The target was a DNA repair protein from Flavobacteriaceae, or possibly one domain of it.

Target sequence: MEAKKRDSKKMYEIGIVYKRPLFDTMPVIKNSCDAHTVLSKLIDYDLVDYKEYFWVLLLTKSNRVLGFSQIGMGDSSSVIVHTKEIFQLALKTNACGLILCHNHPSGNLTSSKPDRTLTEKIKIAGRLFSIDLVDHLIITSEGFYSLADNGDILVPDNTLPF

Starting minibinder sequence: MRLLRVEILPPYKEEDGSYWVTFIETYEDDDGEEVENTLKLPSPPDMTPEEARRGYEEAYEAIDRNPEVQAALARGEPVFELRN

Backbone model:
Amino acid sequence: MEAKKRDSKKMYEIGIVYKRPLFDTMPVIKNSCDAHTVLSKLIDYDLVDYKEYFWVLLLTKSNRVLGFSQIGMGDSSSVIVHTKEIFQLALKTNACGLILCHNHPSGNLTSSKPDRTLTEKIKIAGRLFSIDLVDHLIITSEGFYSLADNGDILVPDNTLPF
Amino acid sequence: MRLLRVEILPPYKEEDGSYWVTFIETYEDDDGEEVENTLKLPSPPDMTPEEARRGYEEAYEAIDRNPEVQAALARGEPVFELRN
Repeated sequence: MEAKKRDSKKMYEIGIVYKRPLFDTMPVIKNSCDAHTVLSKLIDYDLVDYKEYFWVLLLTKSNRVLGFSQIGMGDSSSVIVHTKEIFQLALKTNACGLILCHNHPSGNLTSSKPDRTLTEKIKIAGRLFSIDLVDHLIITSEGFYSLADNGDILVPDNTLPF
Repeated sequence: MRLLRVEILPPYKEEDGSYWVTFIETYEDDDGEEVENTLKLPSPPDMTPEEARRGYEEAYEAIDRNPEVQAALARGEPVFELRN
């Protein structure tokens, strides 16, 4: 008789399209190599030597791939990243985890101070939304560098997000 | 940054059999320049752009109307320039 109305529809879900259990076919990220493998399939590697870009891999609570976004474009040596945009993206897609990624057209596989600062800020701010920053990868056409694997994500437990 | 428009492409099939919907988002940055971002999400094979747009708009409105979320986003607003 009566079709059930929206009762469990939450304010953070992107419509009907993103509630479905499509996740059985999506990979689970267990380590940085898994993340790089997935990103390598999603990123247009024709771009990697051209300019700096910024990507976000969106994850479920179980670290299964939920989505992928390219949100930054800069020049050959820099890119501008807006932290508000990252969290709007995560909330729109109901993500529980994030892997950040950007490229170095120069081929340099080291993290910079700004790379580490952004990563730490996203990790701290994510605590407000229960969104975990899992890693930040720097990629080149030849390889990748994981900030998590190299101990570059240093965030004290009681650090306030602001 | 302010969202100006979103273009939604029909689902496409990847080699692993999964389907993905692409959202092309155009923003205006603080200098008035347009910036294009993409978002790709898994989708049912029969999802139409109209259905995907409805879901996108509902999510956007839910975030926009939540003052607690908006206040937290405003306080976490710094812009970073990554240099190499």

All structures and changes in binding described here were computed, and none was measured in the laboratory.

## Round 1: L82W

L82, in the binder's fifth strand, packed against the target's F54, V79, V81, H102, P114 and L118, and formed a backbone hydrogen bond with its V79. Relative to the incumbent, at this point the starting design, L82W was predicted to bind worse and was discarded. The variant could not be placed on the target with confidence. Tryptophan was probably too large for a mostly hydrophobic pocket that leucine already filled.

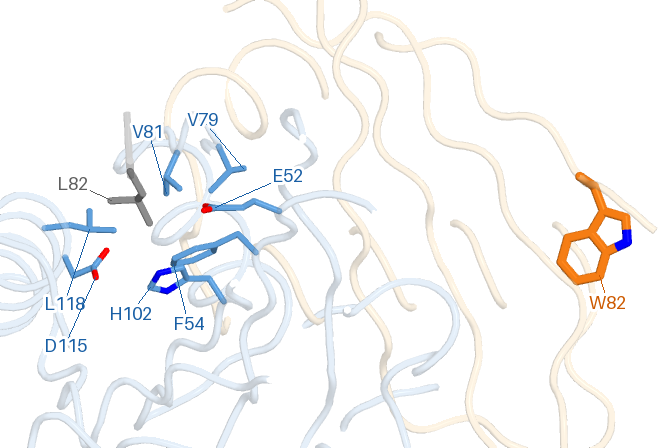
L82W superimposed near target F54, V79, V81, H102 and L118, with the old side chain in gray, the new one in orange and target residues in blue. These views use one predicted model apiece and draw its polar contacts as dashes; the text goes by what most predictions agree on, which may be fewer bonds.

## Round 2: W20L

W20, in the binder's third strand, rested against the target's M26. The W20L variant was a weaker predicted binder than the incumbent and was set aside. No reliable complex emerged. Leucine kept the hydrophobic character, so the loss may have reflected the ring's breadth, which could both cover the methionine and support the binder's own sheet.

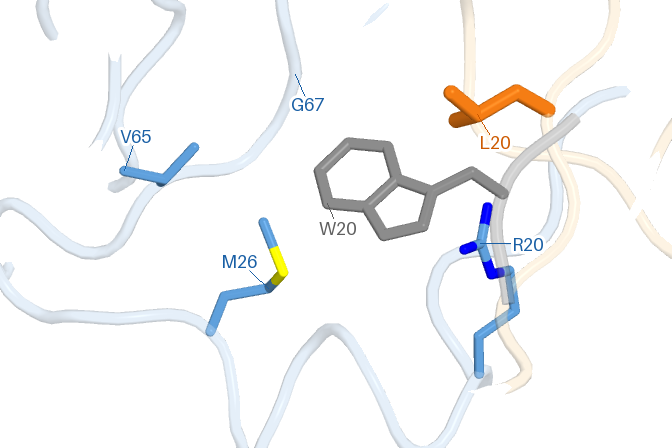
W20L beside target R20, M26, V65 and G67.

## Round 3: P42G

P42, in the binder's fourth strand, lay against the target's L22, M26 and L66. Carrying P42G, the binder formed a stronger predicted interaction, and this variant became the incumbent. Glycine gave up the packing but made a backbone hydrogen bond with target L66. Proline lacks an amide hydrogen and restricts the chain, so removing it plausibly allowed the strand to extend its pairing with the target.

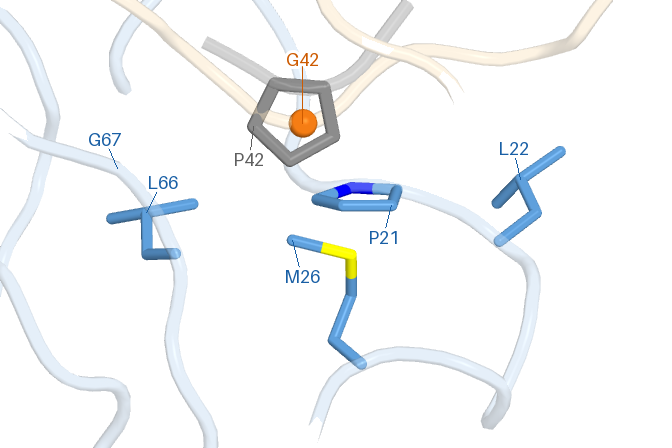
P42G beside target L22, M26, L66 and G67.

## Round 4: L73A

L73, in the binder's second helix, contacted the target's K84, F87, Q88 and F129. L73A amounted to a predicted downgrade in binding and was not kept. The position of the variant on the target was uncertain. A methyl group was presumably too short to reach the phenylalanines and the nonpolar stem of the lysine.

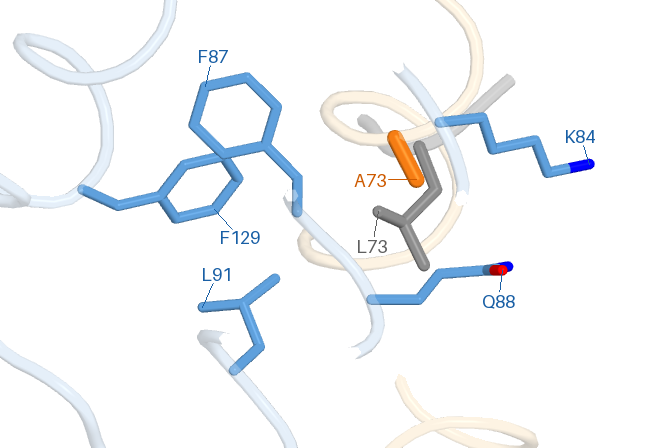
L73A among target K84, F87, Q88 and F129.

## Round 5: L73V

The same binder leucine, lying against target K84, F87, Q88 and F129, was next replaced by valine. Under L73V, modelled binding was worse, and leucine stayed. Valine retained only the contact with K84, and new packing between binder P44 and target K19 did not compensate. Together with the alanine result, this suggested that the site required reach as well as hydrophobicity.

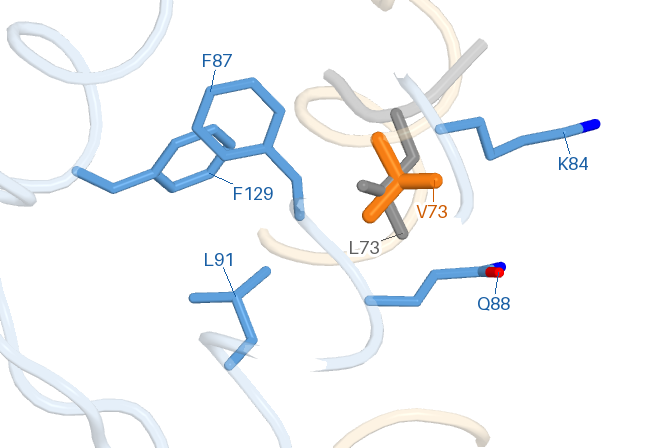
L73V among target K84, F87, Q88 and F129.

## Round 6: F80Y

F80, in the binder's fifth strand, packed against the target's T83, T117, L118 and K121, with a backbone hydrogen bond to its V81. Were the binder to take on F80Y, the expected result would be little change in binding, so the incumbent stood. Tyrosine still met T83, L118 and K121, but the T117 contact and the backbone bond were absent, as was the packing of binder N84 on target H104. The shared aromatic ring probably preserved the essential fit, while the hydroxyl brought no evident benefit.

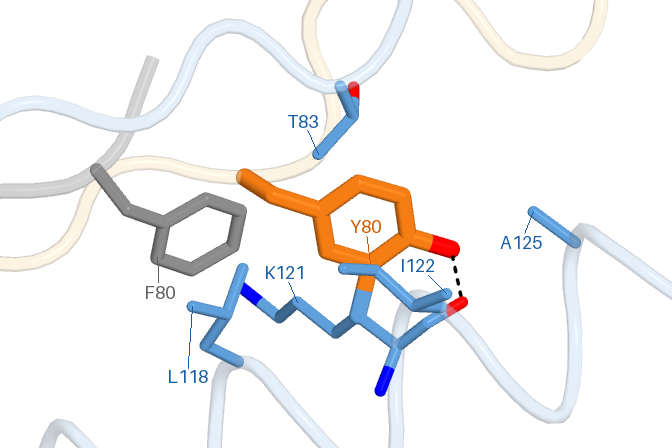
F80Y superimposed near target T83, L118, K121 and A125.

## Round 7: I63D

I63, in the binder's first helix, sat against the target's L91 and K92. Relative to the incumbent, I63D was predicted to bind far worse and was rejected. No dependable binding arrangement was found. Although a nearby lysine might seem to invite an acid, isoleucine probably served to cover L91 and the hydrocarbon portion of K92. Aspartate would lose that packing and be costly to remove from water.

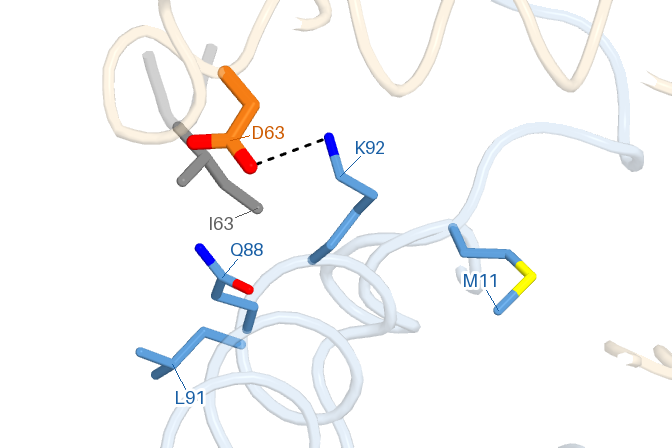
I63D beside target Q88, L91 and K92.

## Round 8: R75V

R75, in a binder loop, only grazed the target's L128 and F162. The R75V variant was about equal to the incumbent in predicted binding and was not adopted. Valine made no persistent contact with the target. That both charge and length could be removed with so little effect suggested a peripheral position.

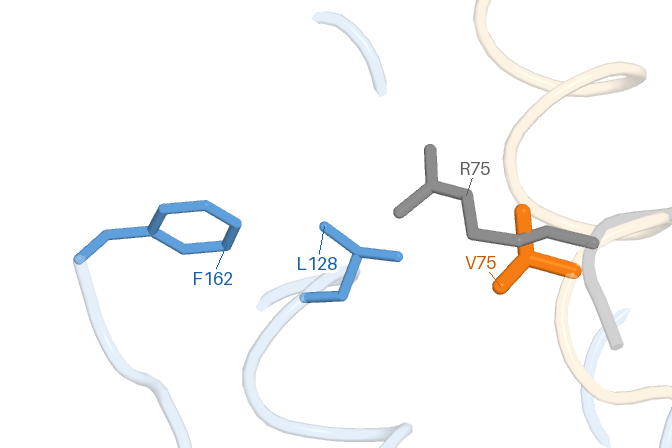
R75V near target L128 and F162.

## Round 9: G55V/N66I

G55, in the binder's first helix, had no stable contact with the target, while the loop residue N66 lay against target M11. Carrying G55V/N66I, the binder formed a far weaker predicted interaction, and neither replacement was retained. The complex could not be modelled with confidence. Each introduced a side chain branched close to the backbone, which might have strained the local structure, but the contacts offered no explanation and the two effects could not be separated.

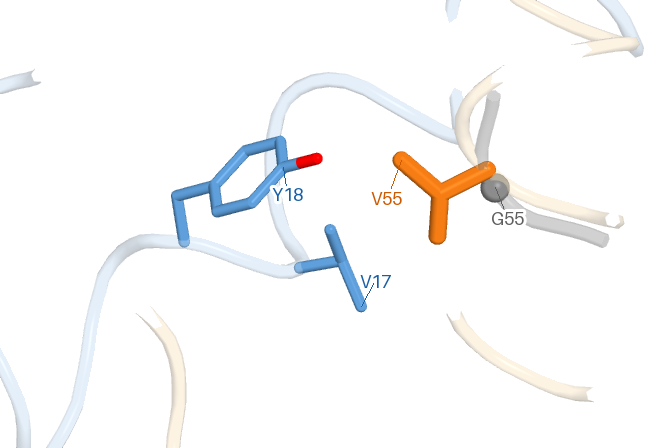
G55V near target V17 and Y18.

## Round 10: L73E

Binder L73, still in contact with target K84, F87, Q88 and F129, was replaced by glutamate. L73E represented a computed downgrade in binding and was dropped. Its placement on the target was unresolved. Glutamate had the length that alanine and valine lacked and might have paired with K84, but its charge was probably ill suited to the aromatic rings. All the replacements here were consistent with a need for a side chain both long enough and nonpolar.

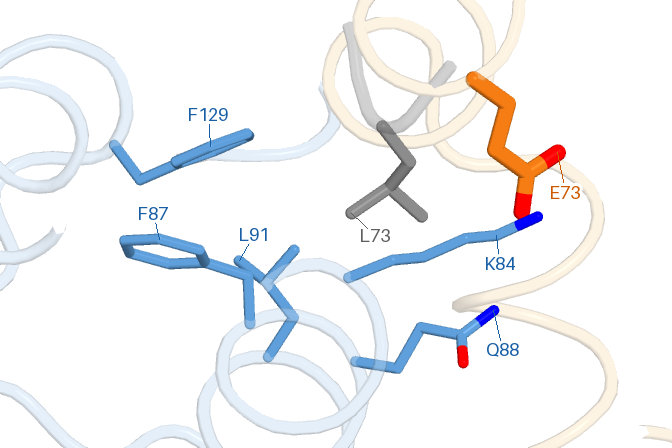
L73E superimposed among target K84, F87, Q88 and F129.

## Round 11: N37D

N37, in the binder's fourth strand, packed against the target's I71 and, in the starting design, had also hydrogen-bonded to its E85. Under N37D, predicted binding was far worse, and asparagine was kept. The prediction gave no trustworthy complex. Because the two side chains are nearly identical in shape, chemistry was the likely cause: aspartate removed a hydrogen-bond donor and brought negative charge near a hydrophobic residue and another acid.

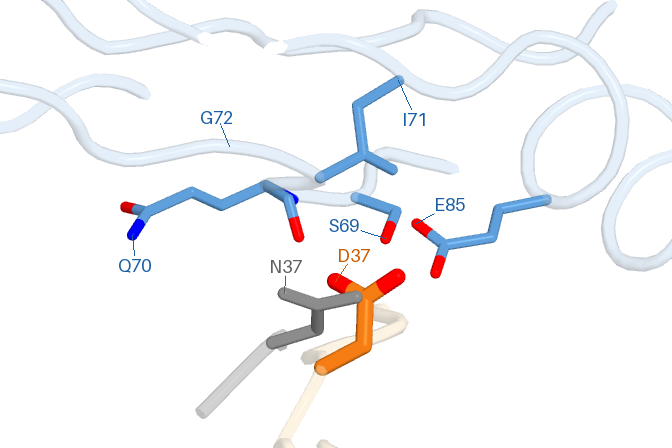
N37D beside target S69, Q70, I71 and E85.

## Round 12: L39W

L39, further along the same binder strand, contacted the target's L89 and T93. Were the binder to take on L39W, the predicted result would be a large loss of binding, and the replacement went no further. The variant had no well-defined position on the target. Its neighbours T38 and K40 bonded to the target's backbone, so a bulky ring between them may have forced the paired strands apart.

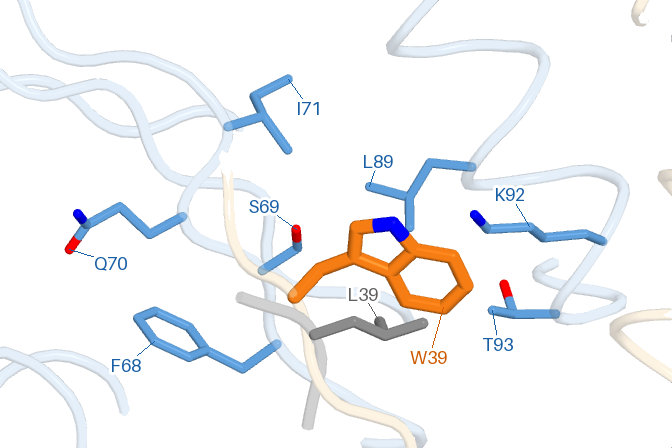
L39W superimposed near target F68, I71, L89 and T93.

## Round 13: L41R

L41, also in the binder's fourth strand, lay against the target's T93. Relative to the incumbent, L41R was expected to bind far worse and was discarded. Again, the complex remained uncertain. Alternate residues in a strand point the same way, so arginine would have shared a face with L39, probably placing a long, charged group in a confined and largely nonpolar space.

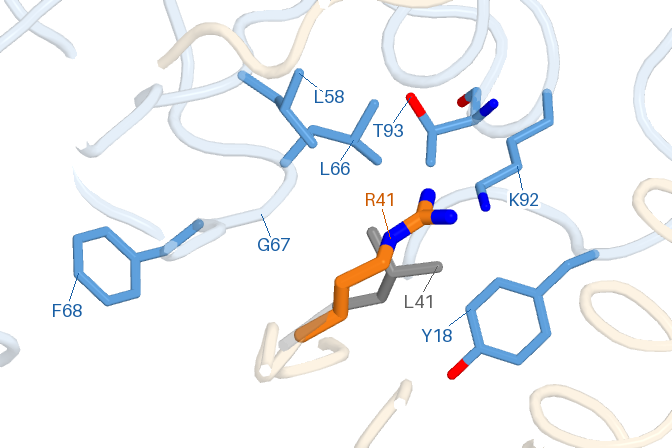
L41R superimposed near target Y18, L66, F68, K92 and T93.

## Round 14: E77W

E77, in the loop before the binder's fifth strand, made only marginal contact with the target's T83 and K84. The E77W variant was a far stronger predicted binder and became the incumbent, retaining P42G. Tryptophan packed against target T83, K84, F87 and A125, and binder L73 gained a hydrogen bond to K84 involving the backbone. Binder Y56 lost its hydrogen bond to target K92, and A59 its packing there. The ring appeared to more than offset these losses by covering a nonpolar patch that glutamate had left largely unused.

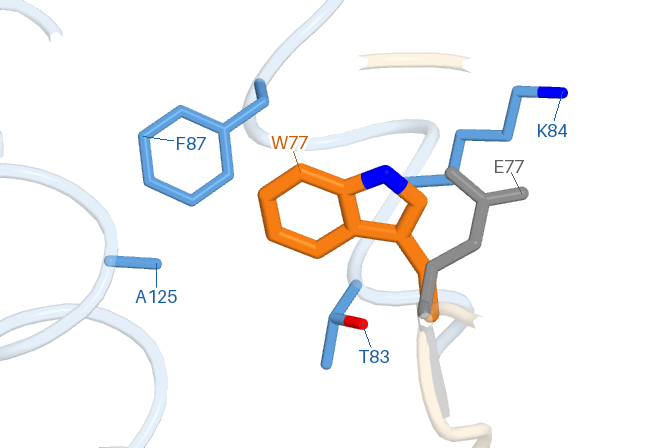
E77W beside target T83, K84, F87 and A125.

## Round 15: V79T

V79, in the binder's fifth strand, rested on the target's H82. Carrying V79T, the binder formed a predicted interaction that roughly matched that of the incumbent, which remained in place. Threonine preserved the packing and added a hydrogen bond to H82. Elsewhere, binder Y56 and A59 packed on target K92 and W77 reached target F129, while binder Y27 lost its hydrogen bond to K92. Threonine resembles valine in shape, and its new bond may merely have replaced one with water.

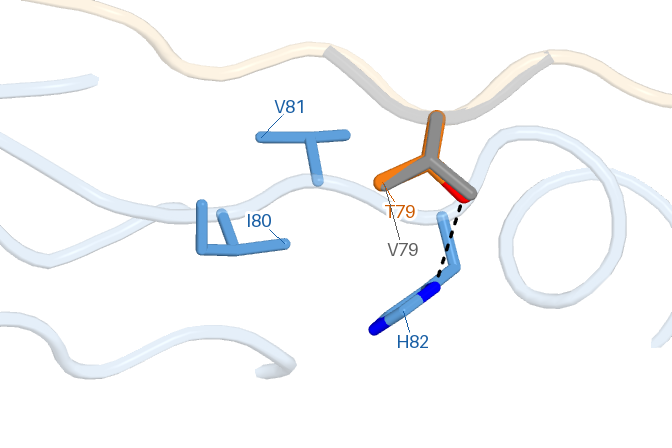
V79T beside target I80, V81 and H82.

## Round 16: M47V/G55Q

Binder M47, in a loop, brushed the target's I16 and V17, while G55, in the first helix, now lay in faint contact with target I14, G15 and V17. M47V/G55Q was a predicted upgrade to binding, and both replacements entered the incumbent. V47 had no lasting target contact, whereas Q55 packed against target Y18. Binder G42 also gained a hydrogen bond through the backbone with target R20, and binder P78 packed on target T83.

Glutamine favors helices more than glycine or valine does and may have steadied this one while reaching Y18, but neither replacement was tested alone, so neither could be credited. The result did show that position 55 could accept a side chain, at least in this background.

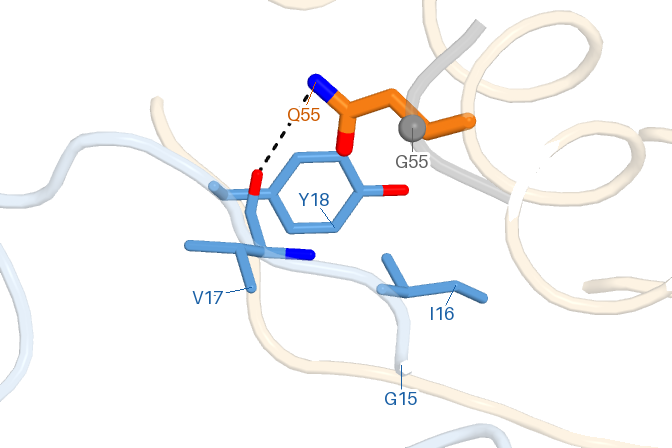
G55Q near target G15, I16, V17 and Y18.

## Round 17: K40M

K40, in the binder's fourth strand, formed a backbone hydrogen bond with the target's F68. Under K40M, computed binding was worse, and the incumbent was retained. Methionine kept that bond, but the one between binder G42 and target R20 disappeared. A small shift in the strand may have been responsible, although the contacts did not reveal why lysine was preferred.

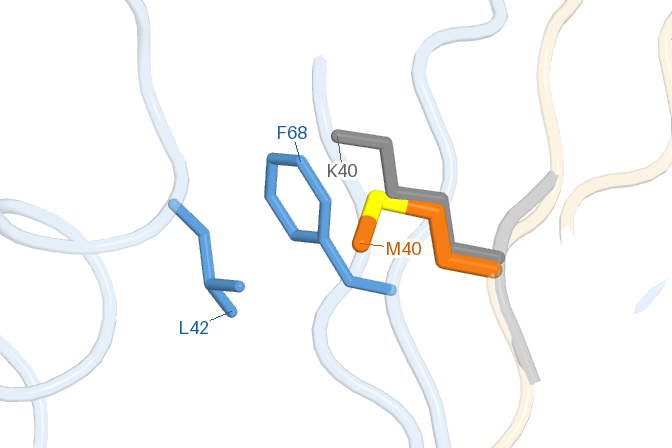
K40M beside target L42 and F68.

## The final design

The best design carried P42G/M47V/G55Q/E77W. Its interface was modelled with confidence, and it was predicted to bind far better than the starting design.

Final sequence: MRLLRVEILPPYKEEDGSYWVTFIETYEDDDGEEVENTLKLGSPPDVTPEEARRQYEEAYEAIDRNPEVQAALARGWPVFELRN

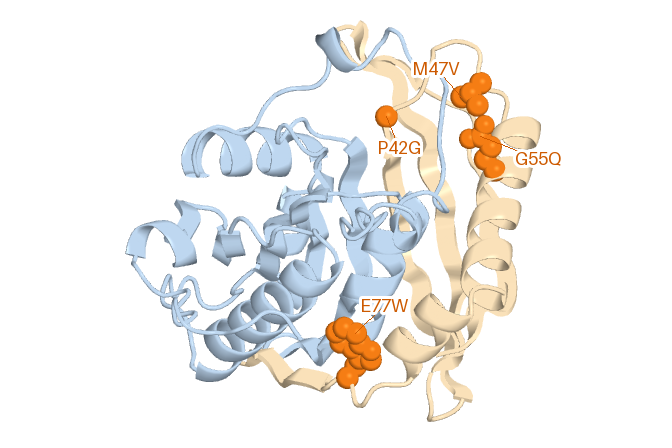
The final complex, with the target in pale blue, the binder in pale orange and side chains that differ from the start as orange spheres.

## What the predictions favored

The predictions favored a binder that paired with the target's backbone along two segments. Binder T38, K40 and G42 bonded to the stretch from target L66 to Q70, where glycine served better than proline at position 42 and lysine better than methionine at 40. Binder P78, F80, L82 and N84 bonded along the stretch from target S77 to T83.

Around these strands, the preference was for nonpolar side chains matched to the available space. Leucine suited positions 39 and 82, where tryptophan appeared too large, and position 73, where shorter residues fell short. Position 80 accepted either phenylalanine or tyrosine. Tryptophan was favored at 20, against target M26, and especially at 77, over the patch formed by target T83, K84, F87 and A125. V47 and Q55 were supported only as a pair, while positions 75 and 79 tolerated the replacements tried without benefiting.

The changes to avoid were those that altered the size of an already well-fitted hydrophobic residue, the combination G55V/N66I, and the charges introduced in place of N37, L41, I63 or L73. Even beside the target's K84 and K92, the predictions favored the nonpolar L73 and I63 over an acid.